# A 74-residue minibinder against a DUF4376 domain-containing protein

The starting design laid two helices against a mostly helical face of the target, a DUF4376 domain-containing protein from Pseudomonadota. Nothing was measured in the lab: all structures and outcomes were computed.

Target sequence: MPYFQDTSGRLHFLSEDDIANGGESFLPSGCTSITDAEAEAIENPPLTLSESRKLQDAMIDAAYVVAAQMDVSYSTAAGVTKTYQADCGGSTGLDSQSVLLKAVTGYDLAAAVPSGFTWKSADNTLVAFTLDDLKGLYAAMLEQGRVAFAKRAALKAEIAAATTIEGVQAITWG

Starting binder sequence: MSDDSLISRFIRLAREFLRRVLPSERKASHSDFRERNGPYRLDKIAEAIQEIAREVLREFRAERKDDDDQKPNQ

Here is the predicted structure of the unmutated complex.
Amino acid sequence: MPYFQDTSGRLHFLSEDDIANGGESFLPSGCTSITDAEAEAIENPPLTLSESRKLQDAMIDAAYVVAAQMDVSYSTAAGVTKTYQADCGGSTGLDSQSVLLKAVTGYDLAAAVPSGFTWKSADNTLVAFTLDDLKGLYAAMLEQGRVAFAKRAALKAEIAAATTIEGVQAITWG
Amino acid sequence: MSDDSLISRFIRLAREFLRRVLPSERKASHSDFRERNGPYRLDKIAEAIQEIAREVLREFRAERKDDDDQKPNQ
Repeated sequence: MPYFQDTSGRLHFLSEDDIANGGESFLPSGCTSITDAEAEAIENPPLTLSESRKLQDAMIDAAYVVAAQMDVSYSTAAGVTKTYQADCGGSTGLDSQSVLLKAVTGYDLAAAVPSGFTWKSADNTLVAFTLDDLKGLYAAMLEQGRVAFAKRAALKAEIAAATTIEGVQAITWG
Repeated sequence: MSDDSLISRFIRLAREFLRRVLPSERKASHSDFRERNGPYRLDKIAEAIQEIAREVLREFRAERKDDDDQKPNQ
């Protein structure tokens, strides 16, 4: 409770003991007592609308990164439906999307996959894959990314159009 | 049963983080009051949100270690 604000808006703190010993006489002229809540608002002001938009944009950008890397459902030509990991952005090139792209590109040059070729699903099941299945799975990962990117753009447009802090903060990925 | 989805887990964790650090939703103690000042506040919060997303993805990959068997050298 023993916060004070001077005429320039600066905060001063006196303990209860300081006040009991006449410490208020050392405050600049014109200081007024303020509550702890008032002092907190001065030192850590509420977000502005512009600041709320910046923060919400960051939330949407981070959600997009996660959404674009969720497991992807795919049904092979043989009718086996499973989900497949779709992580990306690793510096080693060993992430699921990079490995799949290398397989698509490499086997497309050979116009076929090897005999008995399989691809591992997210539940660790080995599934028989053709070259067309590799291409189809990669296309499904691209589509997931495209849909996530479009949702990011739409939500950011809503954030930019919102006129209140509460309105901005209500705009979430899910 | 595990978490519903990866994106739902991220949203929940990020909301919990924001509840703790934003002025109107903080379960405040004394020290955070003085440390939250200055022009870098929002940049630090935005960086932390991005780190939560990276951590969620990192933990998800660790839970599925056998996916490494799909490397081209196999």

The binder's first helix covered target Met59, Val66 and Trp173, among others. Its second ran alongside, from target Glu51 to Asp71, and its tail reached Lys120 and Asn124 of the target.

## The two helices and the tail

Round 1 introduced F60W in the second helix, where Phe60 only grazed target Asp71. Put simply, the change was predicted to tighten binding, and it was kept. Trp60 brushed target Gln69 and Asp71, while binder Phe33 and Asp66 lost some packing. These contacts did not explain the gain.

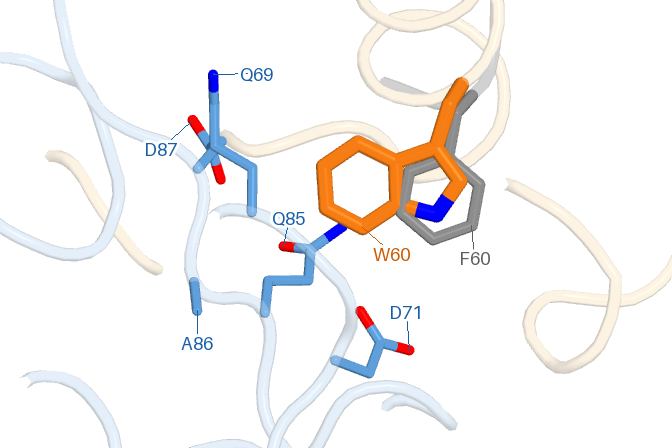
F60W near target Gln69 and Asp71, with the old side chain gray, the new one orange and target residues blue. The close-ups each come from a single predicted structure, whose polar contacts are dashed; the description keeps to bonds found in a majority of the models.

Round 2 made A14L in the first helix, where Ala14 rested against target Met59. Carrying it, the binder was predicted to bind far worse than the best design so far. No reliable pose emerged, perhaps because there was no room for leucine.

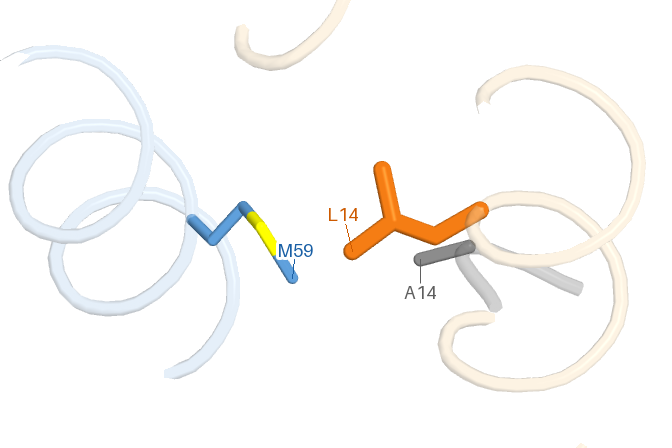
A14L beside target Met59.

Round 3 combined L42G and P72D. Leu42, in the second helix, lay against target Glu51, Lys54 and Leu55, and Pro72, in the tail, against target Val99 and Trp119. The pair was classed as strongly reducing predicted affinity, and the complex could not be modelled with confidence. Glycine removes packing and destabilizes helices, while aspartate suits a nonpolar patch poorly, so either could have been responsible.

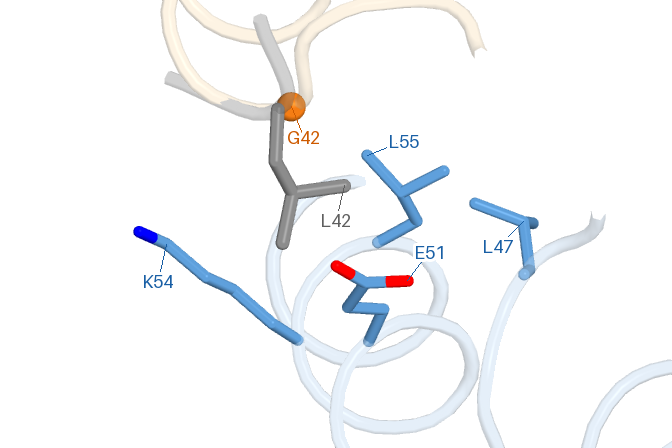
L42G laid onto the earlier pose, with target Glu51, Lys54 and Leu55.

Round 4 tested L57T in the second helix, where Leu57 met target Val66 and Gln69. The calculation suggested poorer binding. Thr57 scarcely reached either residue, and binder Gln50 lost its contacts with target Ala58 and Ala62. Threonine was probably too short to maintain the packing.

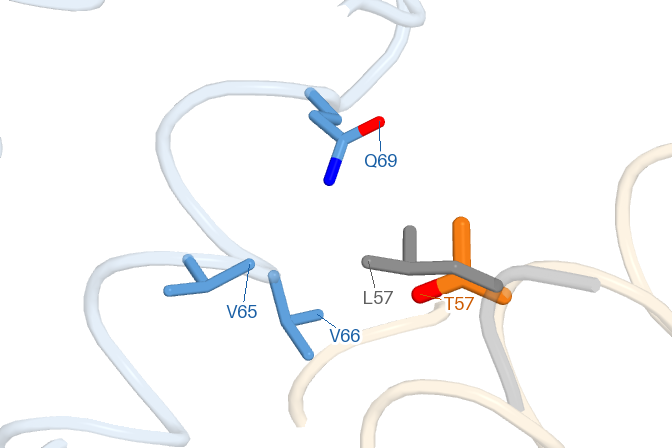
L57T facing target Val65, Val66 and Gln69.

Round 5 made R15S in the first helix, where Arg15 brushed target Thr172. The variant's predicted affinity was similar to that of the best design so far, and it was not kept. Ser15 grazed target Met59, and binder Asn73 picked up target Trp119. The arginine had apparently contributed little.

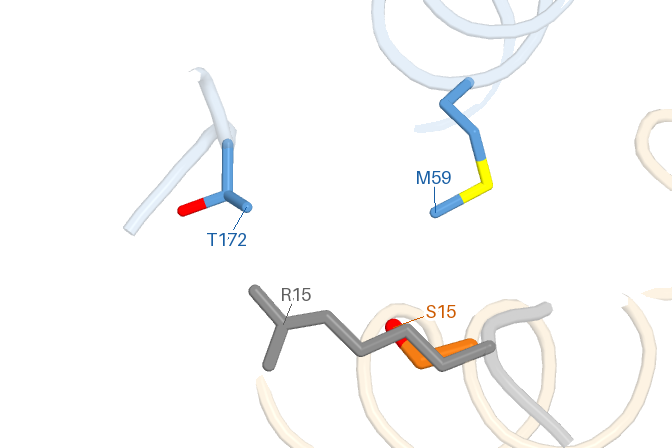
R15S near target Met59 and Thr172.

Round 6 introduced D43I in the second helix, where Asp43 formed a salt bridge with target Lys54. In predicted binding, the advantage went to the best design so far. Ile43 made no lasting contact, the binder shifted, and its Arg64 came away from target Gln85. The charge pair may have helped hold the helix in position.

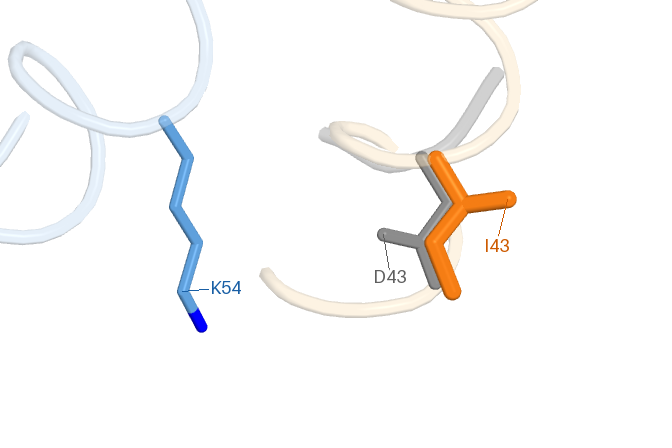
D43I opposite target Lys54.

Round 7 tested I11V in the first helix, where Ile11 leaned on target Trp173. The change was predicted to loosen binding. Val11 only skimmed target Met59, and the pose moved, bringing binder Ile7 onto target Ala67. Losing the tryptophan contact may have mattered in this version of the interface.

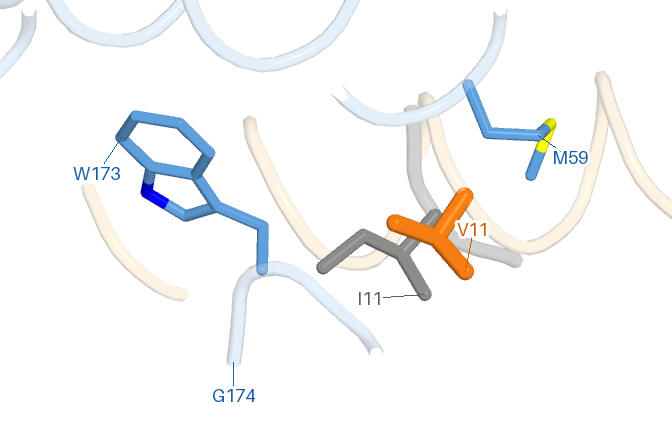
I11V with target Met59 and Trp173.

Round 8 made R64L in the second helix. Arg64 formed a salt bridge with target Asp71, lay against Gln85 and hydrogen-bonded to the backbone of Ala122. With leucine, the binder was expected to bind worse than the best design so far. Only the Gln85 packing survived, suggesting that arginine's charged, hydrogen-bonding tip was the useful part.

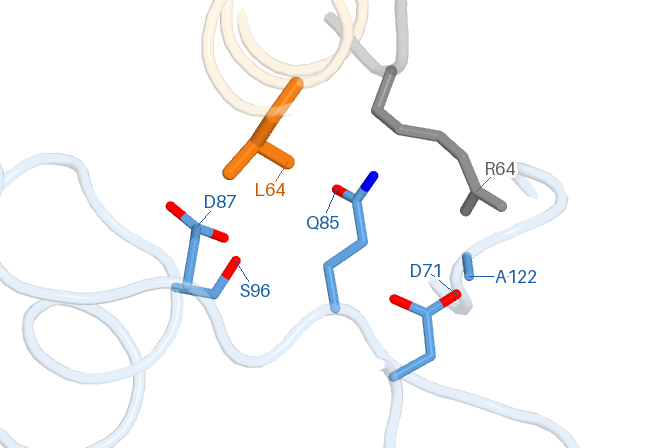
R64L among target Asp71, Gln85 and Ala122.

Round 9 paired D3E and F10V. Asp3, near the N terminus, had no regular partner, whereas Phe10, in the first helix, covered target Ala62, Ala63 and Val66. The pair was computed to be roughly affinity-neutral and was set aside. Val10 retained only target Ala62, Glu3 reached target Met70, and the binder shifted, with its Ile7, Gln50 and Leu57 finding new partners. This repacking may have offset the loss of the ring.

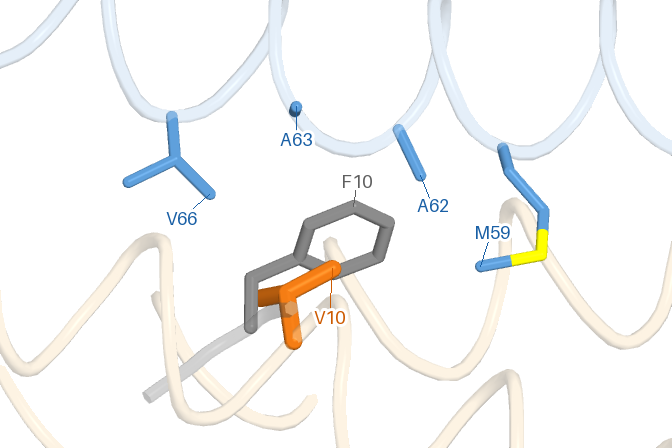
F10V over target Ala62, Ala63 and Val66.

Round 10 tested I45Y in the second helix, where Ile45 touched target Leu55. Modelling suggested essentially unchanged binding, and isoleucine stayed. Tyr45 met the same leucine, so the site seemed to accept either hydrophobic shape. New contacts from binder Pro23 to target Pro45 and Pro46, and a salt bridge from binder Arg41 to target Glu51, brought no evident benefit.

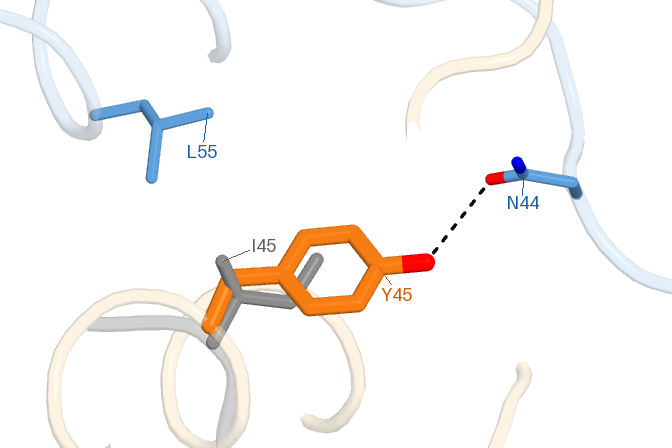
I45Y near target Asn44 and Leu55.

Round 11 introduced I7F in the first helix, where Ile7 nestled among target Ala63, Val66, Met70 and Trp173. Predicted affinity was far lower than for the best design so far. The model found no dependable placement, possibly because a rigid ring did not fit this pocket.

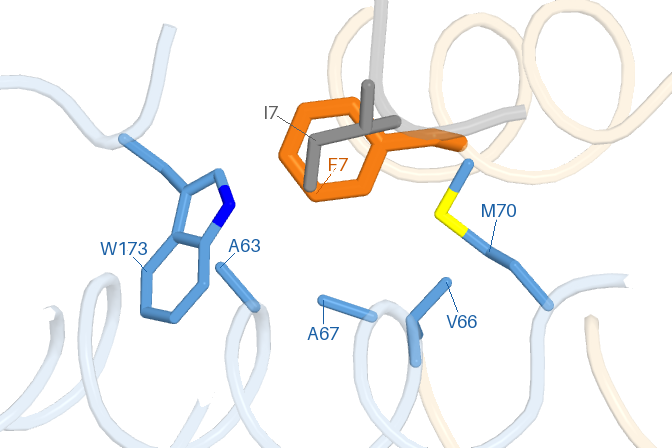
I7F among target Ala63, Val66, Met70 and Trp173.

## The start of the second helix and the first helix's face

Round 12 made G38R at the start of the second helix, where Gly38 had no consistent target contact. The predicted advantage went to the variant by a wide margin, and it became the best design so far. Arg38 hydrogen-bonded to the backbone of target Pro45 and Pro46, packed against Pro45 and Glu51, and formed a salt bridge with Glu51. Binder Asp69 also paired with target Lys120. Arginine probably suited this loop because it could engage backbone carbonyls and a carboxylate at once.

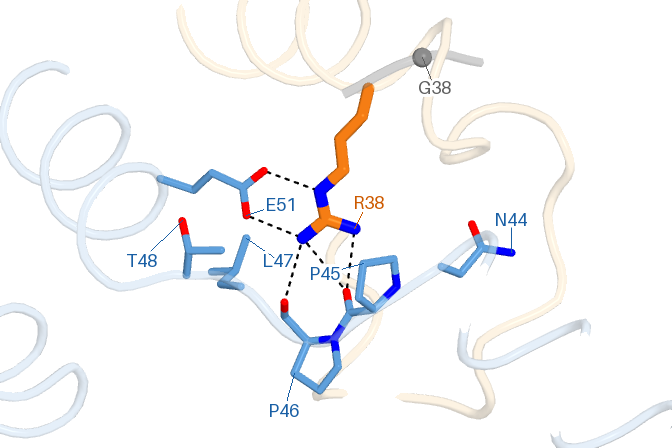
G38R by target Pro45, Pro46 and Glu51, with the old binder laid onto the new pose.

Round 13 combined F10R and R38V. Phe10 covered target Ala62, Ala63 and Val66, and Arg38 held target Pro45, Pro46 and Glu51. Together, the changes were predicted to make the binder stick far less tightly, and no credible pose remained. One put a charge on a nonpolar surface and the other removed a polar network, but their effects could not be separated.

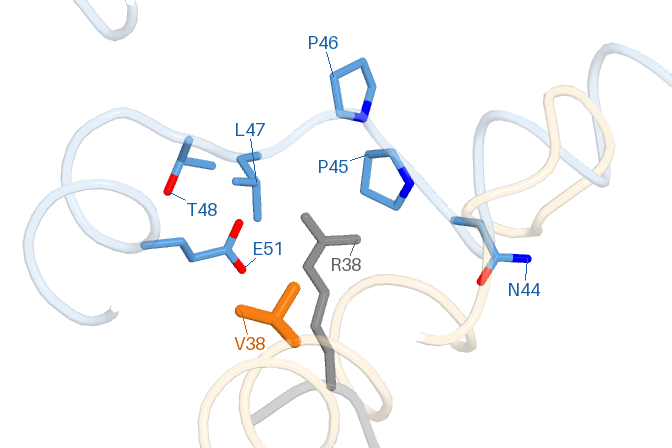
R38V laid onto the earlier pose, near target Pro45, Pro46 and Glu51.

Round 14 tested I11T, with Ile11 now only grazing target Trp173 and Gly174. Carrying threonine, the binder was predicted to bind much like the best design so far, which was retained. Thr11 made no persistent contact. The contrast with I11V may reflect how little Ile11 had left to lose by this stage.

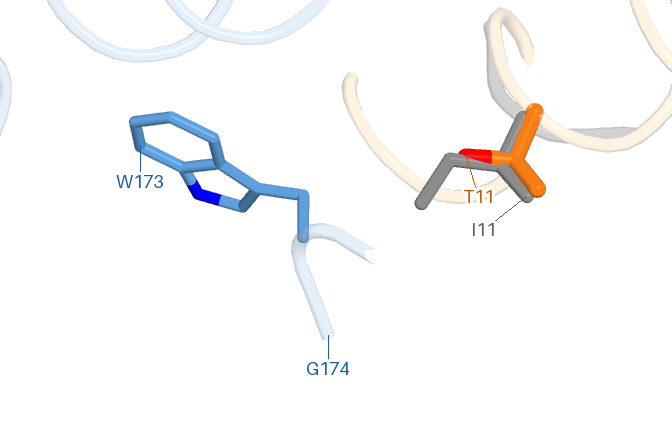
I11T near target Trp173 and Gly174.

## The tail and the hydrophobic center

Round 15 made P72V in the tail, where Pro72 now lay against target Trp119 and Lys120. The change was classed as about neutral for predicted affinity and was not adopted. Val72 touched target Val99, Phe117 and Trp119, but binder Asp69 lost its salt bridge to target Lys120, and binder Arg38 its packing on target Glu51. Gains and losses may have cancelled.

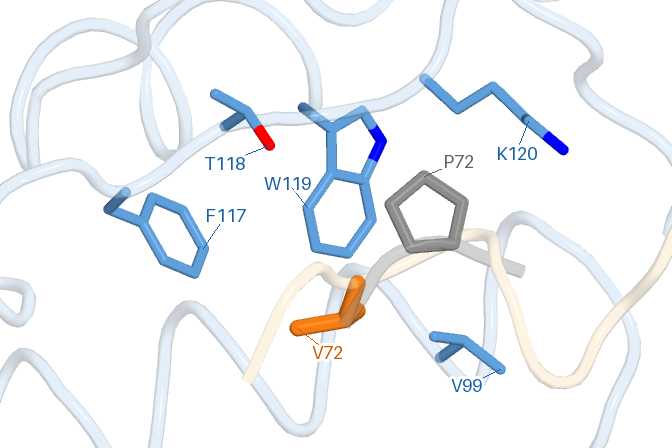
P72V against target Val99, Phe117 and Trp119.

Round 16 paired F10W and F33L. Phe10 still covered target Ala62, Ala63 and Val66, while Phe33, in the loop between the helices, touched target Asn44. The calculation suggested much poorer binding and gave no trustworthy pose. Tryptophan may have crowded the interface, although F33L could also have contributed.

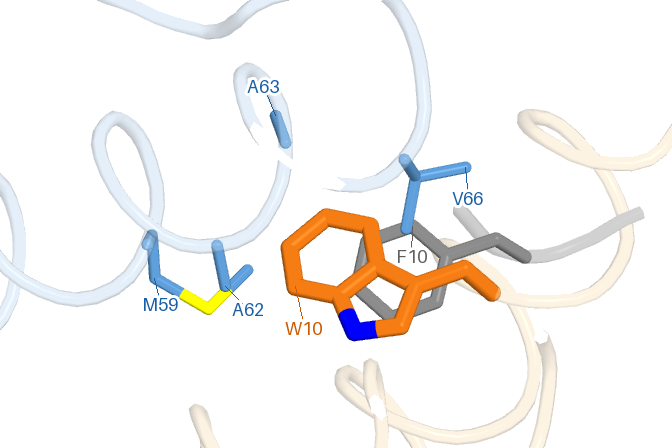
F10W over target Ala62, Ala63 and Val66.

Round 17 combined I7M and Q50M. Ile7 sat among target Ala63, Val66, Met70 and Trp173, and Gln50, in the second helix, touched target Ala62 and hydrogen-bonded to the backbone of Ala58. Predicted affinity was higher than for the best design so far, and both changes were kept. Met7 preserved the pocket contacts and added target Ala67, while Met50 gave up the hydrogen bond and packed against target Asp61, Ala62 and Val65. Binder Arg64 lost its packing on target Gln85. Flexible nonpolar side chains plausibly followed this surface well, though neither change was tested alone.

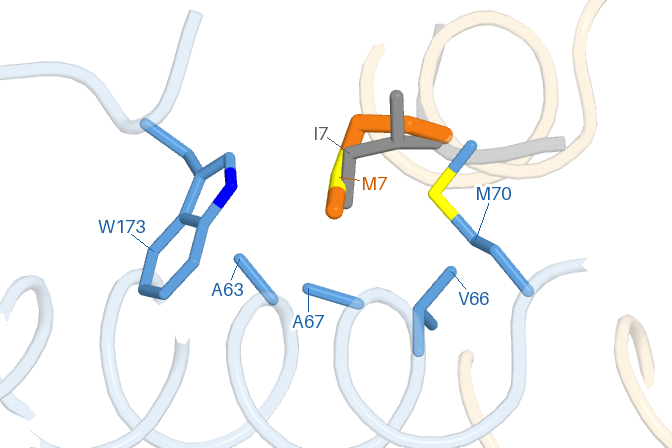
I7M among target Ala63, Val66, Ala67, Met70 and Trp173.

## The interface as a whole

The best design overall carried I7M, G38R, Q50M and F60W. Its interface was modelled with confidence, and it was predicted to bind far better than the starting design.

Final binder sequence: MSDDSLMSRFIRLAREFLRRVLPSERKASHSDFRERNRPYRLDKIAEAIMEIAREVLREWRAERKDDDDQKPNQ

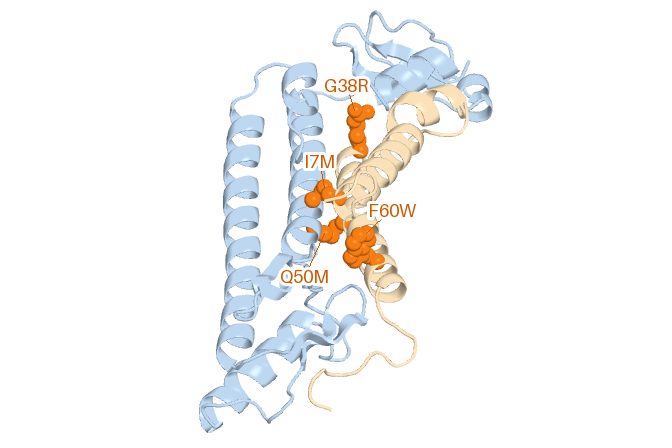
The final complex, with the target pale blue, the binder pale orange and side chains that differ from the start as orange spheres.

The predictions favored closely fitted nonpolar side chains along the target helix from Leu55 to Met70. On the binder, this meant alanine at 14, leucine rather than threonine at 57, and isoleucine or methionine at 7, with Met7 and Met50 favored as a pair. Phe10 and Leu42 also packed here, but were changed only alongside other residues. Trp60 was preferred for unclear reasons, while positions 15, 45 and 72 tolerated the single changes tried, and the tolerance of position 11 seemed to depend on context.

Around this center, the predictions favored complementary charges: binder Arg38 at target Glu51 and the neighboring loop backbone, binder Asp43 at target Lys54, and binder Arg64 at target Asp71. They argued against replacing these charges with nonpolar side chains, and against forcing leucine into position 14 or phenylalanine into position 7.